Student: The target is a glutathione-dependent dehydroascorbate reductase from the Leptolyngbya group: MSTLQLYFAKGSTFSQRTRVVLLEKNIDFTPIEIDLSEKPADFFQVSRYGKVPAIKHGDIEIYESAIINEYLEEVFPEPPLLSSDPGEKAIARIWIDYANTRFVPAFNKLLRGKDAQEQEQGRREFLEALLYVEQEGLGKSGGDAYWLGESLSLVDISFYPWFERLPLLAYFRKFELPAETPRLQQWWDRLRERPSIQAVANPTDFYIQRFTKILGEPITASVIQR

The starting binder is a nanobody: EVQLVESGGGTVQPGGSLRLSCEVSGTDLSKHNAGWDRQAPGKQRELVATINRNGKTNYADSVKGRFAISRDKDKNTVYLEMNNLKPEDTAVYYCDVVRDAAEDNDVFESWGQGTQVTVSS

Predicted starting complex, target first:
Amino acid sequence: MSTLQLYFAKGSTFSQRTRVVLLEKNIDFTPIEIDLSEKPADFFQVSRYGKVPAIKHGDIEIYESAIINEYLEEVFPEPPLLSSDPGEKAIARIWIDYANTRFVPAFNKLLRGKDAQEQEQGRREFLEALLYVEQEGLGKSGGDAYWLGESLSLVDISFYPWFERLPLLAYFRKFELPAETPRLQQWWDRLRERPSIQAVANPTDFYIQRFTKILGEPITASVIQR
Amino acid sequence: EVQLVESGGGTVQPGGSLRLSCEVSGTDLSKHNAGWDRQAPGKQRELVATINRNGKTNYADSVKGRFAISRDKDKNTVYLEMNNLKPEDTAVYYCDVVRDAAEDNDVFESWGQGTQVTVSS
């Protein structure tokens, strides 16, 4: 079999998606960590827009985490992370698209918004997204452990990296999961115990120290040791 | 390859002053926020000072009024002026540069190797 190469960065949410898929499927791969400040010229041949994650598998070069992860599901089908049923696959893809086009942008607007107006709009959008996925996503699972049922899927993997980063919202925006999303809380508590997710996790201080510098926020002593 | 080289550390008496320098190569400092951390023996690493691309600064309460972070974009260098030094300022001081990598939903960060500051009588 051809060696699979993964181009990634340790703090990248999108890279974490693919790193978890590779671990869950026990896929042998060569990790290539990309310097996000000085991306090598040859990296752009694998990833047209210079974004992580990207893979090279033989002569096949793929970028976009959602596309990479479905490729890995097809080439390395065990253990399955998607149903073989076309209807159930389509529903999973709708949730992954929601993550990419609605959930993630709302999170980023709240955290990264340039002023209070953008941050407040992000707060409203992210709260709406949390309530929606609580009620229409996890609320429709029938009490199963994971988004689509009793087994981990690409939907869980596509959402979880932003839950690992919720401490950023708590620290910088005074935003915590609302009391109305108990299923999301239970879901995340279960996911964070998986060895694959722990293997690619970063400590809370890793994120908070970096974002203190990025956001230009006042330095506080109370966060460093949590 | 981004490289940061710190200099200016040393031993001083209480009340003394030092100026740390951090020369950045391999990238343009104007694209980055910068900062200084320190780590005393047996202690956790702590953020001391930051300066953003627009020149806004922030300081830990323990050094406010005594330390000043600055940069020189023409020399691609970050500075930390430390005045009225106290024994509790004894630590290894690390320079870093940091930039948001929003397109990868990550952060770029690169560190220097550190320079020792010792405040003793």

How does it sit?

Tutor: All structures and binding effects here are computed, with nothing measured. Numbering is sequential along each chain. CDR3 makes most of the contacts: its Asp100, Asp104 and Asp106 form salt bridges with target Arg112, Lys39 and Arg210, respectively. Binder Val98 and Val107 rest against the target helix carrying Lys213 and Ile214.

Student: Is V98A+A101D+N105H harmful or helpful to the complex?

Tutor: Very harmful, by prediction. In the start, binder Asn105 hydrogen-bonds to target Thr13, Asn108 and Arg112, while binder Val98 and Ala101 supply packing. The mutant cannot be placed reliably, so no single edit takes the blame.

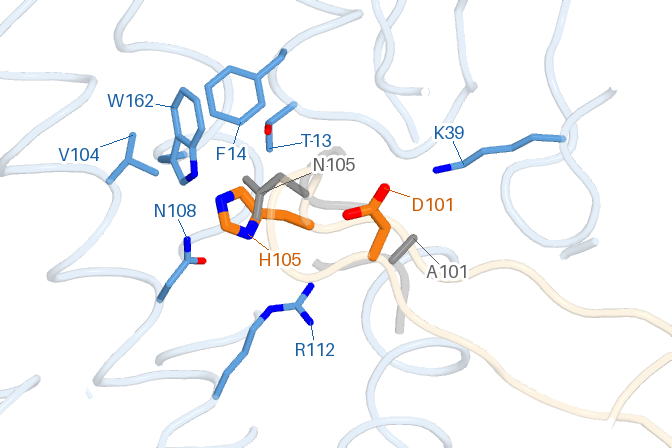
N105H and A101D near target Thr13, Lys39 and Arg112, with old side chains gray, new ones orange and target residues blue. Throughout, dashed lines are the polar contacts of just the one model drawn; the description keeps to bonds found in a majority of the models.

Student: Rate R99E as positive, negative or null for affinity.

Tutor: Negative, the prediction says. Binder Arg99 only grazes target Leu36. Glu99 packs against it, but the nanobody shifts, and its Asp104 loses its links to target Ser12, Leu36 and Lys39. Those losses may outweigh the gains.

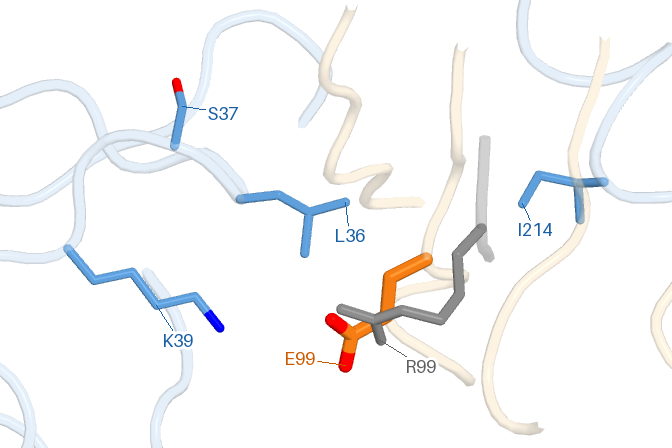
R99E beside target Leu36, Ser37 and Lys39.

Student: Would N105R compromise the binder's hold?

Tutor: Yes, it is expected to, severely. No dependable pose emerges. Arginine plausibly disrupts the asparagine's hydrogen bonds while bringing a positive charge near target Arg112. The start remains the current lead.

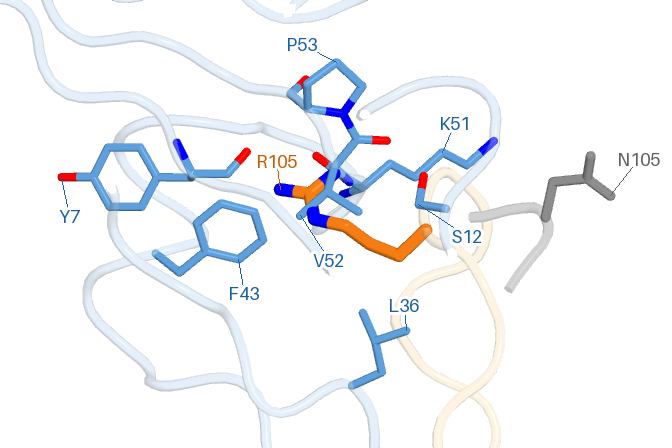
N105R laid onto the earlier design's pose, near target Tyr7, Leu36 and Val52.

Student: Is N58Q+V98P+D106S harmful or helpful?

Tutor: Harmful, as modelled. Binder Ser106 loses the aspartate's bridge to target Arg210 and its hydrogen bonds to the backbone of target Gly11 and Ser12. Binder Gln58 drops a hydrogen bond to target Gly216, while the proline keeps the valine's partners. The missing polar contacts are the likelier cause.

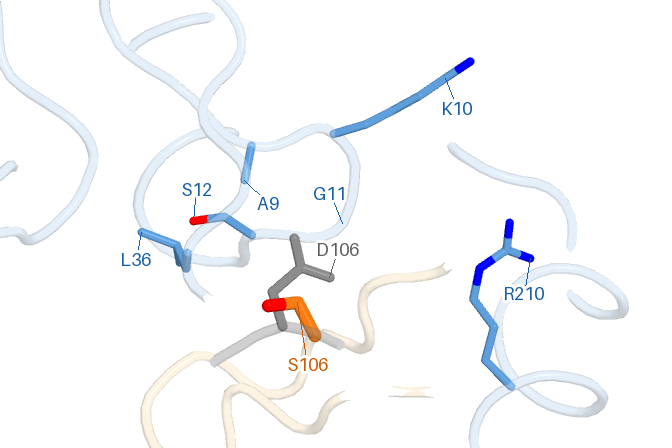
D106S beside target Gly11, Ser12 and Arg210.

Student: Does N33H+K56I+R99E leave affinity intact?

Tutor: Predicted affinity actually rises, making this the current lead. Binder His33 packs against target Lys213 and Ile214, where asparagine bonded to their backbone. Binder Ile56 settles onto target Gly216, and, in a shifted pose, binder Glu99 pairs with target Lys39. R99E hurts alone, so either its companions outweigh it or they change its effect.

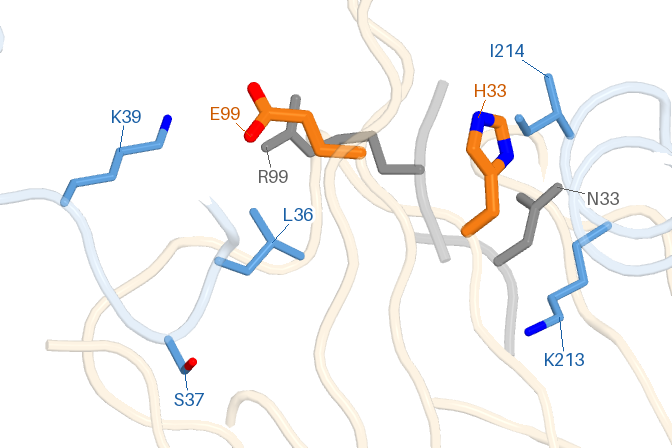
N33H and R99E with target Leu36, Lys39, Lys213 and Ile214.

Student: True or false: relative to the current lead, V107I would favor binding.

Tutor: True, by prediction, and it is carried forward. Both side chains touch target Phe211 and Ile214, so the contacts don't explain the gain. Isoleucine's extra carbon may fill this hydrophobic patch better.

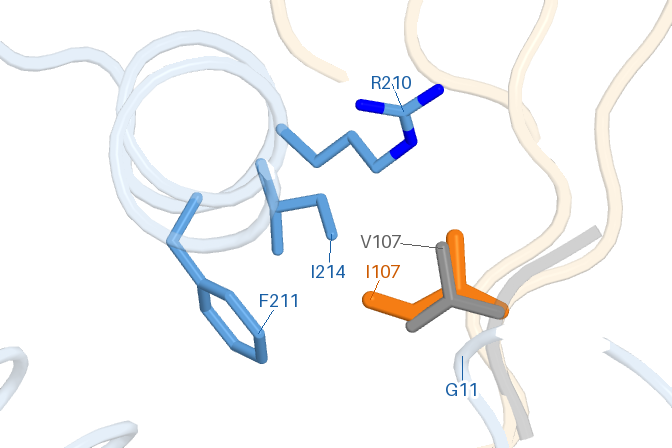
V107I beside target Phe211 and Ile214.

Student: Does N54D+V98L+D104K harm or help the complex?

Tutor: It helps the modelled complex, and all three edits stay. Binder Leu98 keeps the valine's contacts with target Lys213 and Ile214 and also reaches Arg210. Binder Lys104 still touches target Lys51 but forfeits the aspartate's salt bridge to it, and binder position 54 makes no lasting contact either way. Broader packing along the helix could be responsible, though no edit is isolated.

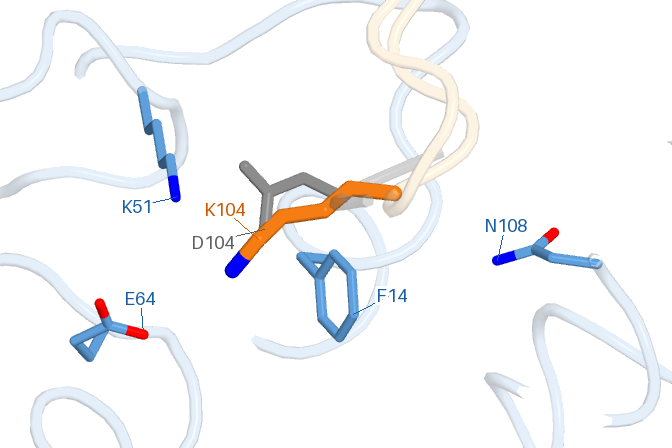
D104K near target Phe14, Lys51 and Glu64.

Student: How would you rate L98D+D100E+F108G for affinity?

Tutor: Strongly negative, as computed. Binder Phe108 lies against target Ala9, Ile34, Asp35, Leu36 and Val52, a mostly greasy surface that glycine cannot cover. Binder Asp98 bridges to target Arg210 but leaves Ile214, and binder Glu100 keeps the bridge to target Arg112. Charge pairing apparently cannot repay the lost packing.

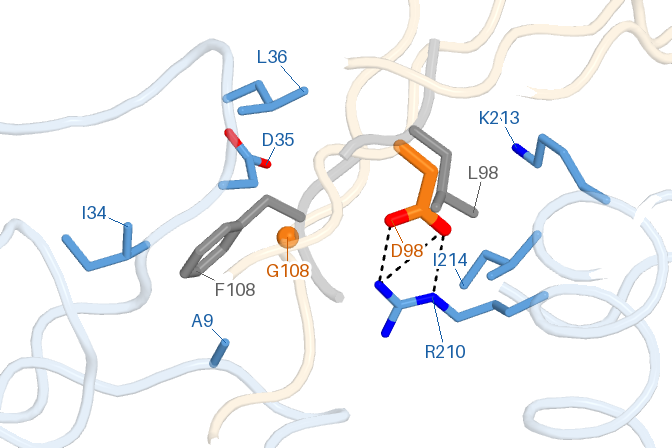
F108G and L98D with target Ile34, Leu36, Arg210 and Ile214.

Student: Would A34R+N52Y+A101V compromise the hold?

Tutor: Yes, badly, in the prediction. In the current lead, binder Ala34 sits just off target Lys213, binder Asn52 hydrogen-bonds to the backbone of target Ile214, and binder Ala101 has no stable partner. The mutant's placement is uncertain, so crowding by the larger side chains, or repulsion between arginine and lysine, is only a guess.

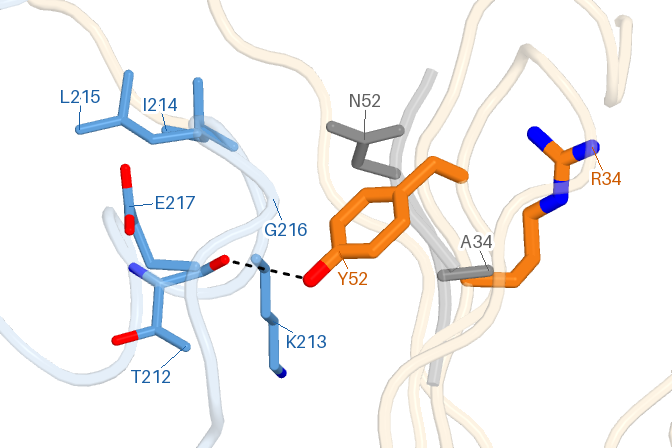
N52Y and A34R near target Lys213, Ile214 and Gly216.

Student: Is D96E+E109S+S110N harmful or helpful?

Tutor: Harmful, the modelling suggests. Binder Ser109 gives up the glutamate's bridge to target Arg210, although binder Glu96 now reaches that arginine as well as Lys213. Binder Asn110 preserves the serine's contacts. Framework contacts with target Val223 and Ile224 also disappear, so the cost may be spread out.

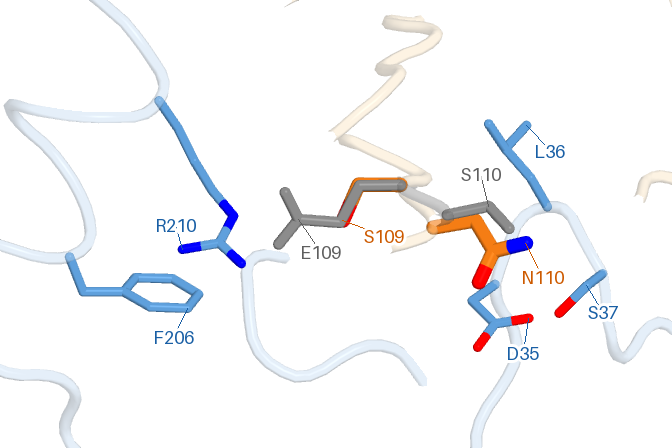
E109S and S110N beside target Leu36, Ser37 and Arg210.

Student: Does T50R+Y59W+K104N leave affinity intact?

Tutor: No, computed affinity drops sharply. Each edited residue keeps its partners, so the local contacts explain little. Binder Arg50 does put a positive charge against target Lys213, and the framework loses its contacts with target Ile224. Either might matter.

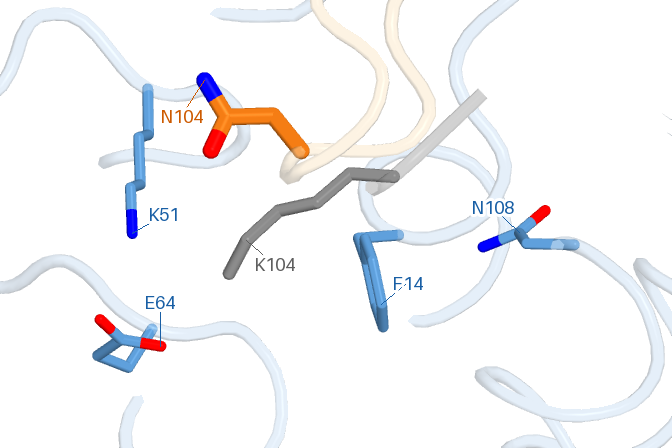
K104N near target Phe14, Lys51 and Glu64.

Student: True or false: H33A+E103Y+N105M would favor binding.

Tutor: True, as predicted, and this mutant becomes the current lead. Binder Asn105 by now only brushes the target, whereas Met105 nestles against target Phe107, Leu111, Arg165 and Phe211, a largely hydrophobic site suited to a flexible, nonpolar side chain. Binder Tyr103 replaces an unengaged glutamate, lying against target Lys109 and Gly113 and hydrogen-bonding to Glu118. Binder Ala33 keeps target Lys213 but lets go of Ile214. The CDR3 pair looks the likelier source of the gain, though neither is tested alone.

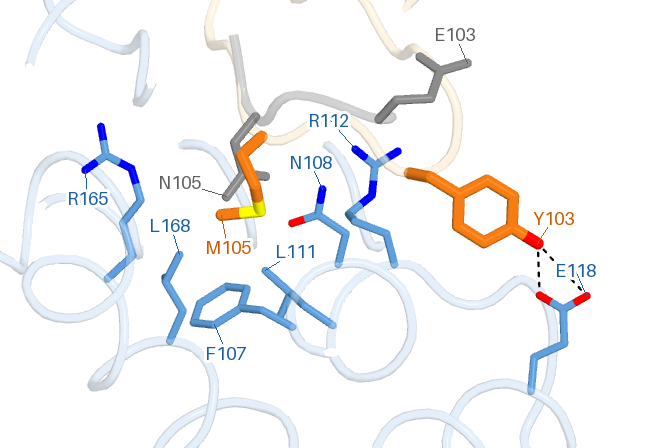
N105M and E103Y with target Phe107, Leu111, Glu118 and Arg165.

Student: Is N52D+D106E+E109K harmful or helpful to the complex?

Tutor: It is predicted to be very harmful, with no trustworthy pose. In the current lead, binder Asn52 touches target Gly216, binder Asp106 touches target Ser12, and binder Glu109 pairs with target Arg210. Lysine could turn that last attraction into repulsion, but the other edits may contribute.

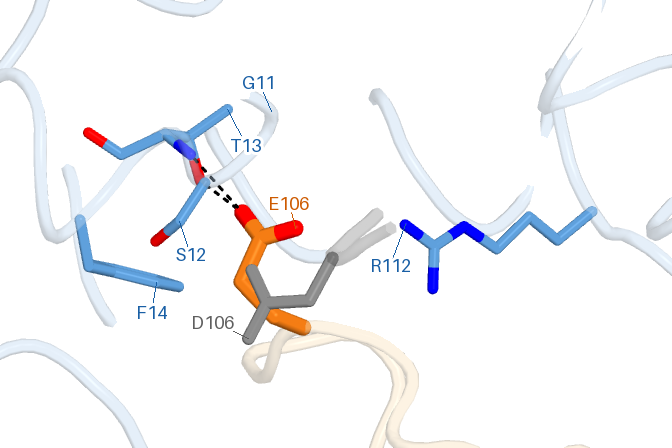
D106E near target Gly11, Ser12 and Thr13.

Student: Rate N52S+D96W+D106Y for affinity.

Tutor: Strongly negative is the expectation, and again the pose is unresolved. Tryptophan cannot reproduce binder Asp96's bridge to target Lys213. Tyrosine may be too bulky beside target Ser12, and serine may lose touch with target Gly216.

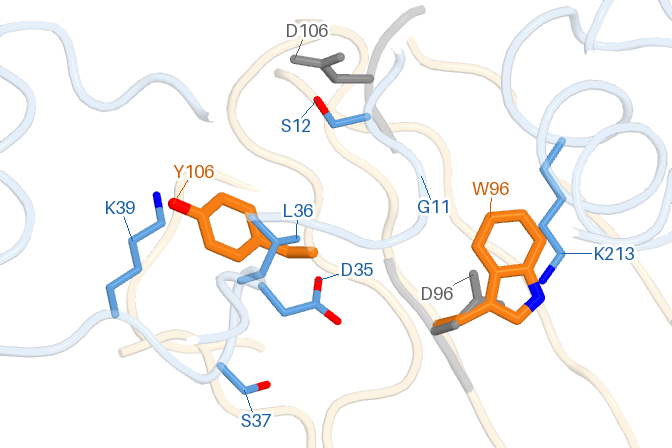
D106Y and D96W laid onto the earlier design's pose, near target Ser12, Leu36 and Lys213.

Student: Which design is best overall?

Tutor: The one carrying N33A+N54D+K56I+V98L+R99E+E103Y+D104K+N105M+V107I. It is predicted to bind far better than the start, with a confidently modelled interface.

Its sequence is: EVQLVESGGGTVQPGGSLRLSCEVSGTDLSKHAAGWDRQAPGKQRELVATINRDGITNYADSVKGRFAISRDKDKNTVYLEMNNLKPEDTAVYYCDVLEDAAYKMDIFESWGQGTQVTVSS

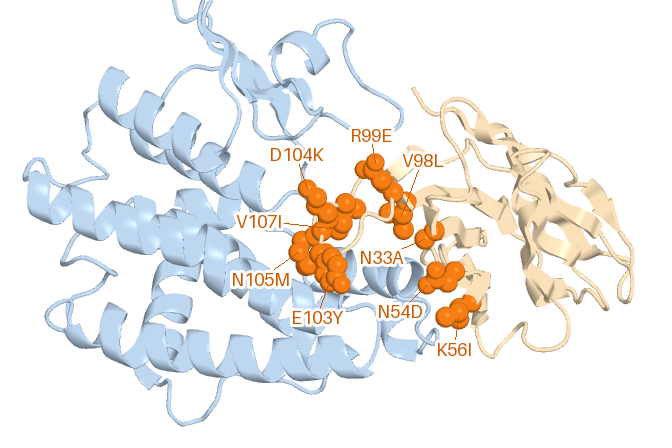
The final complex, with the target pale blue, the binder pale orange and side chains that differ from the start as orange spheres.

Student: What does this target want from a binder?

Tutor: The predictions favor a CDR3 with substantial nonpolar side chains: Leu98 and Ile107 against the target helix around Arg210, Met105 beside target Phe107 and Leu111, and Phe108 on target Ile34 and Leu36. Binder Tyr103 adds both packing and hydrogen bonding. Of the gains, only V107I is shown on its own.

Around that core, they favor acidic binder residues at 96, 100 and 109, facing target Lys213, Arg112 and Arg210, respectively. They disfavor arginine at binder position 105. Less certainly, because those edits come in groups, they also disfavor stripping the binder's Phe108, replacing its Asn52, Asp106 or Glu109, and putting bulky or positive side chains beside target Lys213.